# Minibinder design review: cyclophilin TM1367-like protein

The target is a bacterial cyclophilin TM1367-like domain-containing protein.

Target sequence: MARGLFAATFCDIAKAKNHPDELEGEDNMARHITMQINGKIVVAELLDNKAPNVAAAFADSLPCKSFSTHAKFAGEELIVMMPFFCNPENEILNVKPGDIGFYPGRQTICIFYGDTQPFGKVSVFAKITKGLEHLKPAGQKILSKGPIPTTITLS

Starting binder: SNEDVYLSGEDLRRYREVKKEVRAMKDKGEKGRALFDFFVARVEEYRPESGKAAQGAVDLVFEAVEELVL

Here is the predicted structure of the unmutated complex.
């Protein structure tokens, strides 16, 4: 029953607010978020059908001003502290570049941008549709100069 | 190199002060978003001299979150 010190909203109920018949992902129903990382724009699509509760809690926390840090061991992965908590949903171990997942124990989102070996499953709730190429330079900057400002807004 | 100290005594003391400030805000009834925004602002104000020291500071912050709330 861990609670994040910084959580603005709680989604302790692991109930899927799903409408499985909406899995076709029609363009006019897909929600997008815009991130500003290292002075660049990165856009992602929320996976409202596969991770309805995490996506909703994440979206309810926006706009968000935070910082990006970097994984020490898992590879090419940014880590962004977030002001929401939600129980796990749509847990995937074999993530791909562009996937964005949530780690409840840290209240962080993880942005996978290249080669990674995650230590455990992550609740994947979004995928990058534009700007993935900006994350390798951002990762290099974080590794050399420390955390960088990051803003996230609902598009 | 995992065993190396990433923060000076001054940096560690400053981090502990931020932790106390967050606790005091919580005790006064501040909501989680206000705590989060305060913490983010304090991390941005704090810029260690090197990337290694900066990563160390972030690591201690995550450890403190786990200690305080999780």
């Amino acid at each position: 029953m861990a609670r994040g010190l910084f959580a603005a909203t709680f989604c302790d109920i692991a109930k899927a607010k799903n409408h499985p018949d909406e899995l076709e992902g029609e363009d006019n129903m897909a929600r997008h978020i815009t991130m500003q990382i290292n002075g660049k724009i990165v856009v992602a699509e929320l996976l409202d059908n596969k991770a309805p509760n995490v996506a909703a809690a994440f979206a309810d926390s926006l706009p968000c001003k935070s910082f990006s840090t970097h994984a020490k061991f898992a590879g090419e992965e940014l880590i962004v502290m977030m002001p929401f908590f939600c129980n796990p949903e749509n847990e995937i171990l074999n993530v791909k570049p562009g996937d964005i997942g949530f780690y409840p124990g840290r209240q962080t989102i993880c942005i996978f941008y290249g080669d990674t070996q995650p230590f455990g499953k992550v609740s994947v709730f979004a995928k990058i549709t534009k700007g993935l190429e900006h994350l390798k330079p951002a990762g290099q900057k974080i590794l050399s100069k420390g955390p960088i400002p990051t803003t996230i807004t609902l598009s | 190199s995992n065993e190396d100290v990433y923060l000076s005594g001054e940096d560690l003391r400053r981090y502990r002060e931020v932790k106390k400030e967050v606790r005091a805000m919580k005790d006064k009834g501040e909501k989680g978003r206000a705590l989060f925004d305060f913490f983010v602002a304090r991390v941005e104000e704090y810029r260690p001299e090197s990337g290694k020291a900066a990563q160390g500071a972030v690591d201690l912050v995550f450890e403190a979150v786990e200690e305080l709330v999780l």

All structures and changes in binding described here are computed predictions, not measurements.

## Step 1: F36D+F62R

The interaction made by the F36D+F62R variant loses predicted strength against the starting design, which remains the template for further swaps. In that template, binder Phe36 on helix 2 rests against target Cys64, Ser66, Met81, Met82 and Pro83, while Phe62 on helix 3 meets target Thr69, Met81 and Thr108. Charges probably suit this uncharged surface poorly, but the variant cannot be placed reliably.

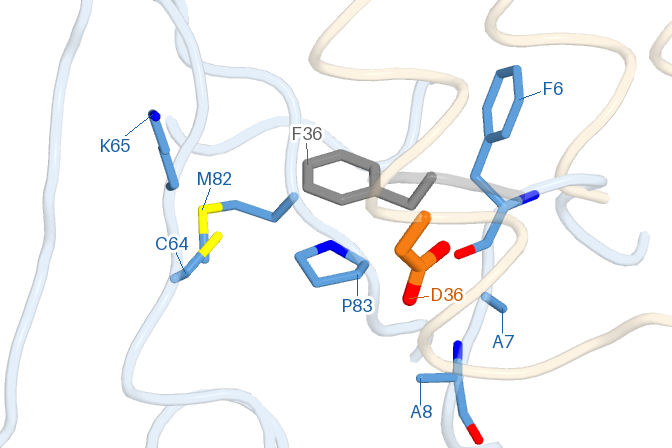
F36D laid onto the template's pose near target Cys64, Met82 and Pro83, with the old side chain gray, the new one orange and target residues blue. In every panel, a dashed line is a polar contact in that particular model; the text counts only contacts that most of the models share.

## Step 2: F36D+Q55K+V65L

Basically, F36D+Q55K+V65L pushes predicted binding downward. Before the swaps, binder Gln55 grazes target Thr69 and His70, and binder Val65 touches target Met81. No trustworthy pose emerges afterward. Aspartate in the mostly nonpolar site of binder Phe36 is the suspect shared with step 1, though neither step isolates it.

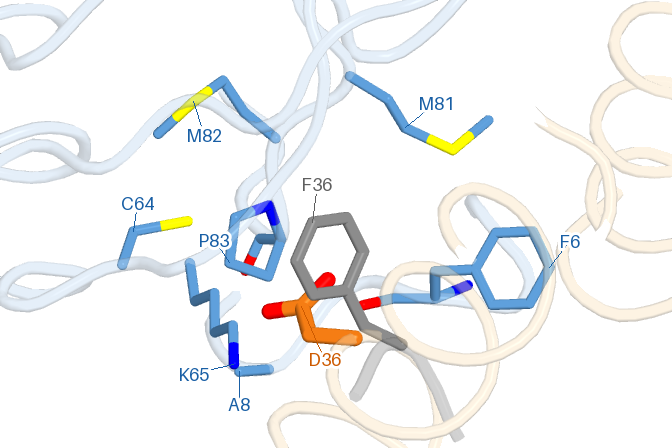
F36D laid onto the template's pose beside target Cys64, Met81, Met82 and Pro83.

## Step 3: E21R+G32A

The E21R+G32A variant is predicted to bind much more tightly than the template, and replaces it. Binder Gly32 has no lasting contact, whereas Ala32 nestles against target Phe84 and Gln107 and hydrogen bonds to Gln107 through its backbone. The pose shifts: binder Lys28, Phe39 and Val43 gain target Phe85, Phe67 and Pro147 respectively, while binder Arg33 gives up its hydrogen bonds to the target backbone.

The added methyl plausibly fills a small space and steadies helix 2. Binder position 21 makes no steady contact either way, but an indirect contribution cannot be excluded.

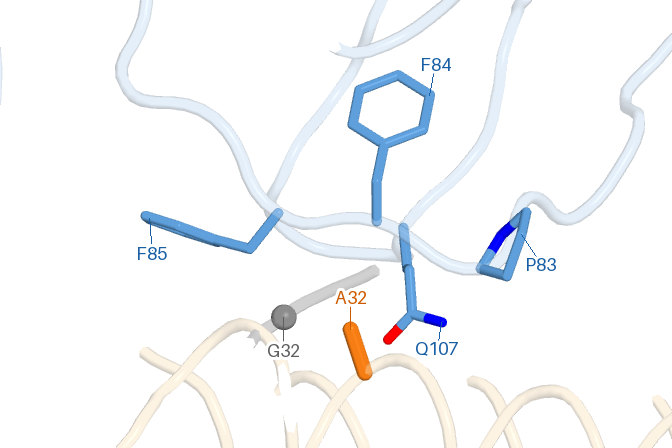
G32A near target Phe84 and Gln107, with the old binder laid onto the new pose.

## Step 4: R33L+L35D+L70Q

With R33L+L35D+L70Q, the modelled interaction loses a great deal of strength. In the template, binder Arg33 leans on target Pro83, binder Leu35 brushes target Met81 and Gln107, and the binder's terminal Leu70 covers target Phe85, Pro104 and Gly105. Making both leucines polar may cost hydrophobic packing, although the variant's placement is too uncertain to tell.

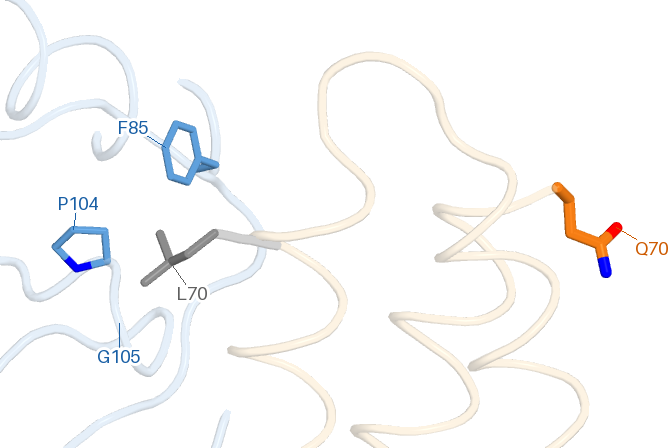
L70Q laid onto the template's pose beside target Phe85, Pro104 and Gly105.

## Step 5: A32T+F36I

A32T+F36I lowers computed binding. Binder Thr32 touches target Pro83 in place of Phe84 and Gln107, and the backbone hydrogen bond disappears. Binder Ile36 keeps most of the ring's partners but misses target Cys64. Both new residues are beta-branched, which may suit this closely fitted stretch of helix less well.

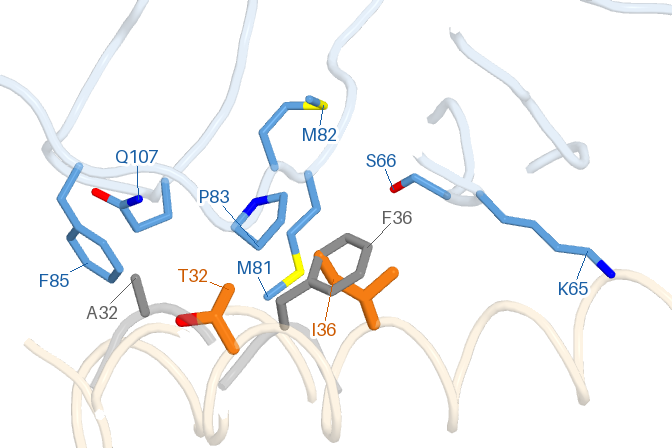
F36I and A32T near target Ser66, Met81, Pro83 and Gln107.

## Step 6: A32K+R47K+F62Y

The A32K+R47K+F62Y variant is expected to bind less tightly than the template. Binder Lys32 hydrogen bonds to the backbone of target Met82, Phe84 and Gln107, and binder Tyr62 to target Thr69. However, binder Lys47 loses the arginine's hold on target Phe67 and Pro149. The new bonds may not repay that lost packing and the cost of stripping water from polar groups.

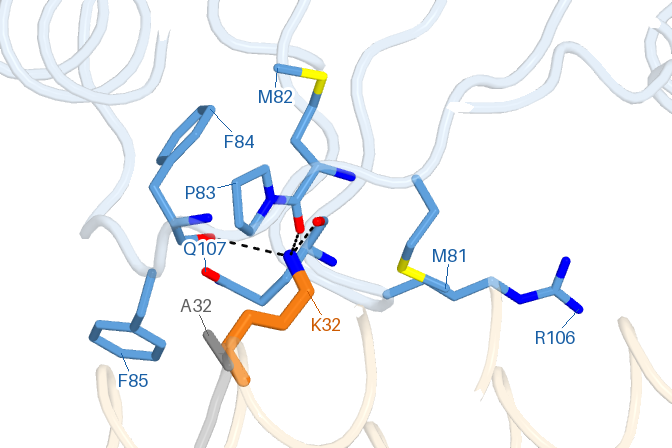
A32K beside target Met82, Phe84 and Gln107.

## Step 7: D27N+F62R

The D27N+F62R interaction keeps about the predicted strength of the template, and neither swap is carried forward. Binder Phe62 lies against target Thr69, Ile79, Arg106 and Thr108; its replacement retains only Arg106, bringing like charges close. Binder Asn27 just reaches target Phe10, and binder Val65 gains target Gly105. The contacts do not explain the tie, but it suggests the ring is not indispensable.

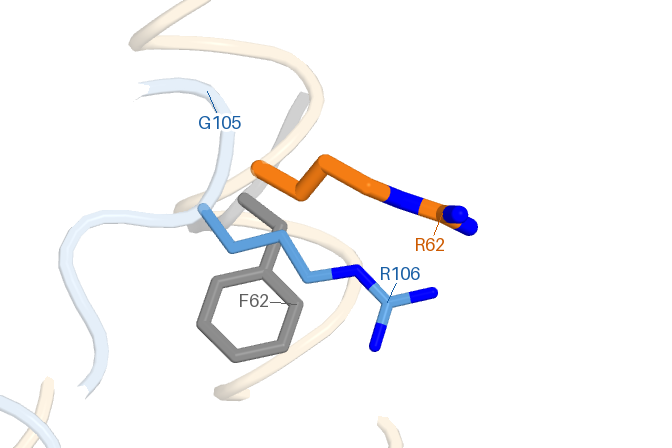
F62R near target Gly105 and Arg106, with the old binder laid onto the new pose.

## Step 8: A32Q+V65Y

A32Q+V65Y pushes modelled binding sharply downward. Binder Gln32 bonds to the backbone of target Met82 but loses target Phe84 and the hydrogen bond to Gln107. Binder Tyr65 sits on target Met81, whereas the valine meets target Arg106 and Gln107. The binder shifts and its Phe36 leaves target Cys64, suggesting that the added bulk does not fit the template's pose.

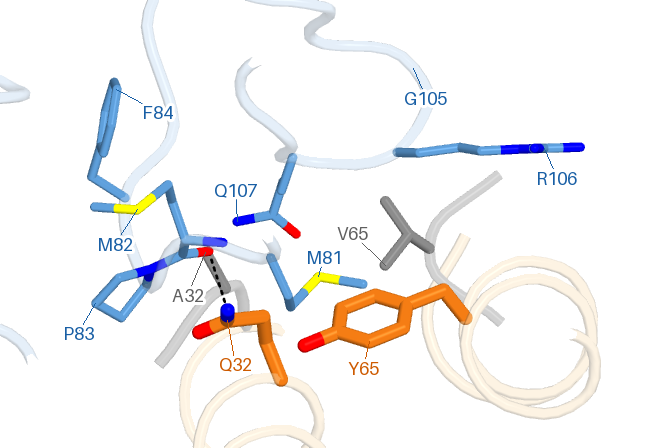
A32Q and V65Y among target Met81, Met82, Arg106 and Gln107.

## Step 9: A32S+F36G

The A32S+F36G variant is predicted to hold the target far less tightly. Binder Ser32 only skims target Met81, Pro83 and Gln107, and binder Gly36 hardly reaches target Met81. The pose moves too. Glycine probably both empties the ring's site and loosens helix 2, although serine may share the blame.

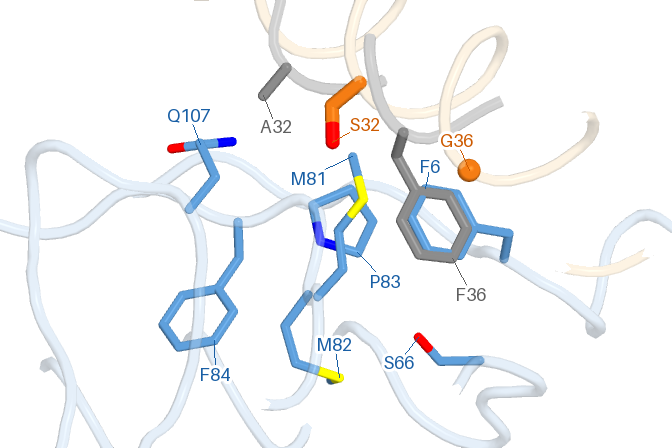
F36G and A32S facing target Met81, Pro83 and Gln107.

## Step 10: A32R+F39Y

The computed interaction weakens with A32R+F39Y. Binder Tyr39 keeps target Phe67 and Met81 and adds a hydrogen bond to the Phe67 backbone. Binder Arg32 keeps target Gln107 but trades Phe84 for Phe85, with which binder Lys28 and Val69 lose contact. The long arginine may be displacing useful neighbors.

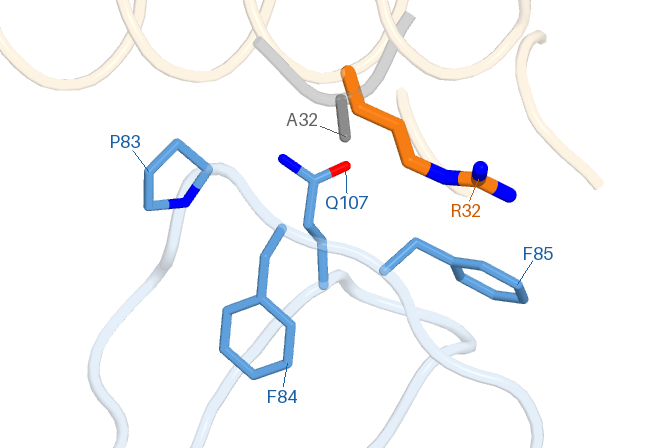
A32R beside target Phe84, Phe85 and Gln107.

## Step 11: E44S+F62K

Basically, E44S+F62K moves predicted binding down. Binder Ser44 lacks the glutamate's contact with target Phe67, and binder Phe39 and Arg47 also let go of that ring. Binder Lys62 retains only the like-charged target Arg106. Since a similar pairing is tolerated in step 7, the losses around target Phe67 may matter more than the charge.

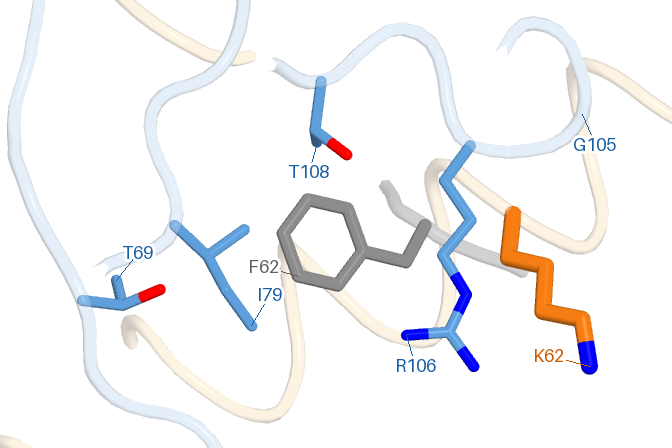
F62K near target Thr69, Ile79, Arg106 and Thr108.

## Step 12: G29A+A32K+F62H

The G29A+A32K+F62H variant is expected to bind much more weakly than the template. Binder Ala29 loses the glycine's faint touch on target Pro83 and Phe85. Binder His62 hydrogen bonds to target Arg106 but leaves Thr69 and Ile79. Binder Lys32 exchanges target Phe84 for Phe85 as binder Lys28 and Val69 lose it, echoing the possible displacement in step 10.

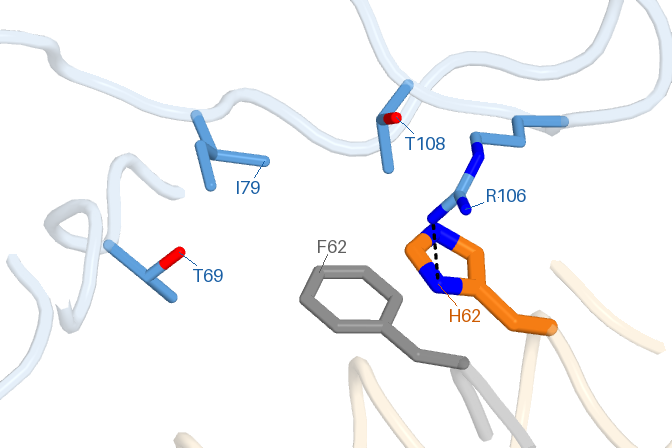
F62H among target Thr69, Ile79, Arg106 and Thr108.

## Step 13: A32F+F36I

The A32F+F36I interaction falls far below the template in modelled strength. In a shifted pose, binder Phe32 spreads over target Met81, Met82, Pro83 and Gln107 without the backbone hydrogen bond, while binder Ile36 keeps only target Met81. Step 5 shares F36I and loses less, so in this pairing a bulky ring at binder position 32 appears more disruptive than threonine.

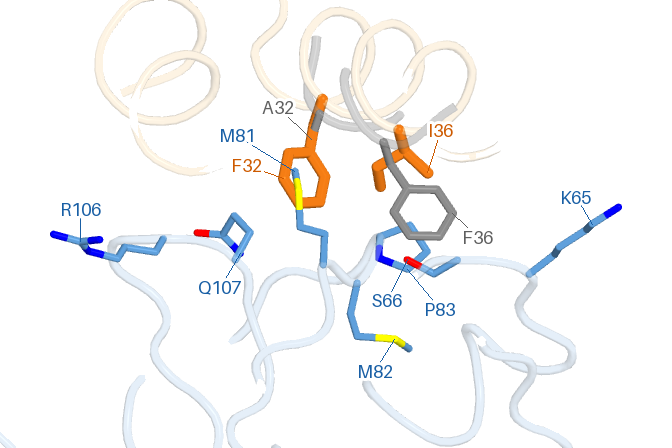
F36I and A32F near target Met81, Met82 and Pro83, with the old binder laid onto the new pose.

## Step 14: F36N+R47Q

F36N+R47Q drives predicted binding steeply downward. Binder Asn36 hydrogen bonds to target Ser66 and the Lys65 backbone but gives up Cys64, Met82 and Pro83. Binder Gln47 loses target Phe67 and Pro149, and as the pose shifts, binder Ala32 loses its bond to target Gln107. Polar contacts again seem a poor substitute for broad packing.

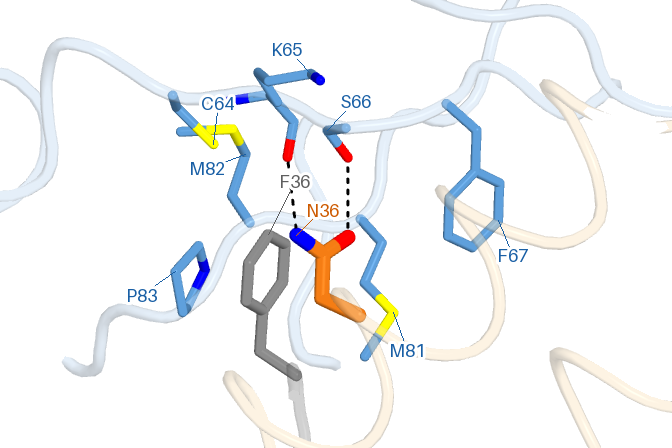
F36N beside target Lys65, Ser66 and Met81.

## Step 15: V18L+Q55D

As modelled, the V18L+Q55D variant binds less tightly than the template. Binder position 18, on helix 1, has no steady target contact with either residue. Binder Gln55 hydrogen bonds to target Thr69, whereas the shorter Asp55 merely grazes target Gly146 and Pro147. That lost bond is a plausible cause, though the leucine could also disturb the binder's fold.

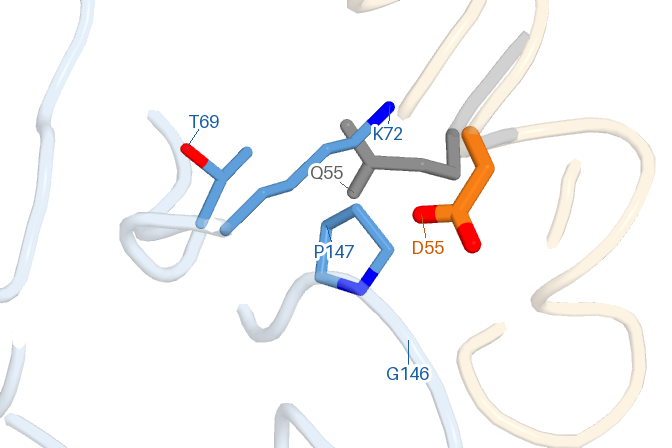
Q55D near target Thr69, Gly146 and Pro147.

## Step 16: E44M+E49K+V58I

The interaction made by E44M+E49K+V58I gains predicted strength, and this variant becomes the template. Binder Val58 meets only target Thr69, while Ile58 also reaches target Phe67 and Pro147. Binder Met44 lies on target Pro149, in place of the glutamate's contact with Phe67, and binder position 49 stays off the interface.

Binder Val40 gains target Ser66 and Phe67 as binder Phe39 and Arg47 leave that ring, and Arg47 bonds to the target Pro147 backbone. Fuller nonpolar coverage of this patch may explain the gain, but no swap is tested alone.

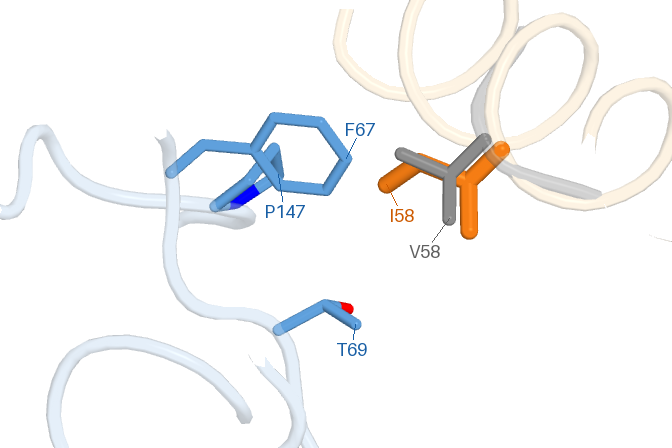
V58I against target Phe67, Thr69 and Pro147.

## Step 17: K28M+G29Y+A54L

K28M+G29Y+A54L sends computed binding far lower. In the template, binder Lys28 rests on target Phe85, binder Gly29 skims target Pro83 and Phe85, and binder Ala54 meets target Pro147. Enlarging the two small residues could crowd the interface, but without a dependable pose this is conjecture.

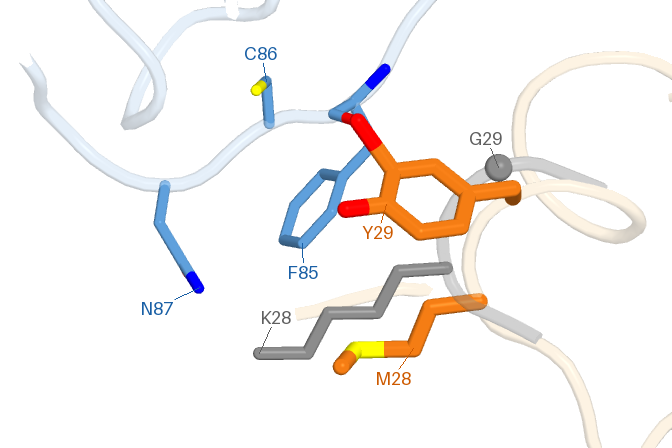
G29Y and K28M near target Phe85, Cys86 and Asn87.

## Step 18: R33M+V61L

The R33M+V61L variant is predicted to bind far less tightly, so the template stands. Before the swaps, binder Arg33 and Val61 contact target Pro83 and Met81 respectively. The variant has no reliable placement, so contacts cannot explain the loss. Step 4 also removes Arg33 with a similar result, which makes it a suspect.

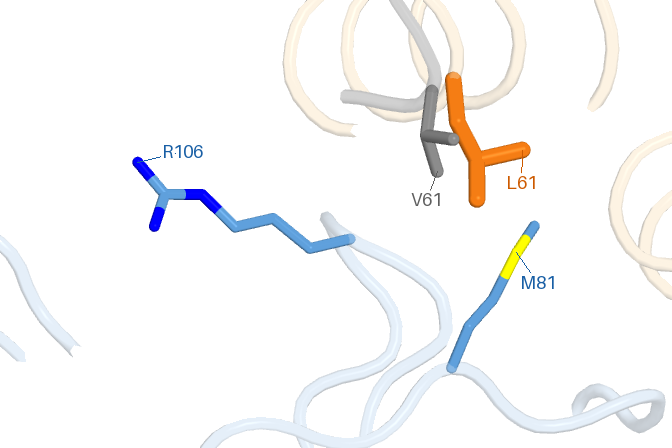
V61L laid onto the template's pose near target Met81 and Arg106.

## The resulting design

The best design is the step 16 template, carrying E21R+G32A+E44M+E49K+V58I. It has a confidently modelled interface and is predicted to bind far better than the start.

Final binder: SNEDVYLSGEDLRRYREVKKRVRAMKDKGEKARALFDFFVARVMEYRPKSGKAAQGAIDLVFEAVEELVL

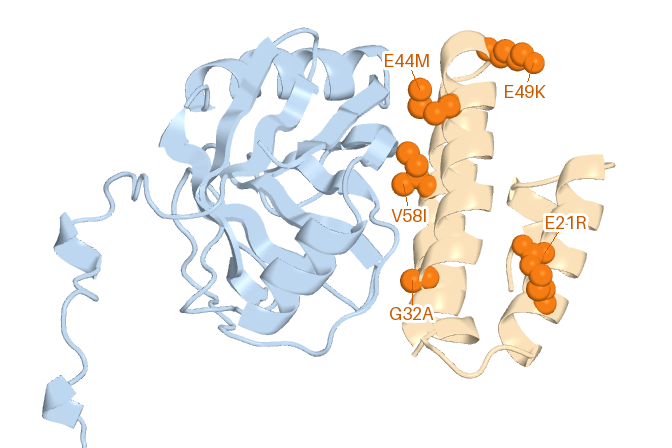
The final complex, with the target pale blue, the binder pale orange and side chains that differ from the start as orange spheres.

## What this target wants from a binder

The predictions favor mostly nonpolar packing from helices 2 and 3, though grouped swaps make each preference an inference. One end needs a broad ring, binder Phe36, over target Cys64 and Met81 to Pro83, next to a small Ala32 against target Phe84 and Gln107. At the other, binder Val40, Val43, Met44, Ala54 and Ile58 cover the patch formed by target Phe67, Pro147 and Pro149.

Polar support comes from binder Arg47, bonded to the target Pro147 backbone, and binder Asp59, in a salt bridge with target Lys72. Binder Phe39 and Val61 cover target Met81, while binder Phe62 and Val65 meet target Arg106, with some apparent latitude at position 62.

The predictions argue against replacing binder Phe36, Arg33 or Arg47, going beyond alanine at position 32, or buying new hydrogen bonds at the expense of existing packing.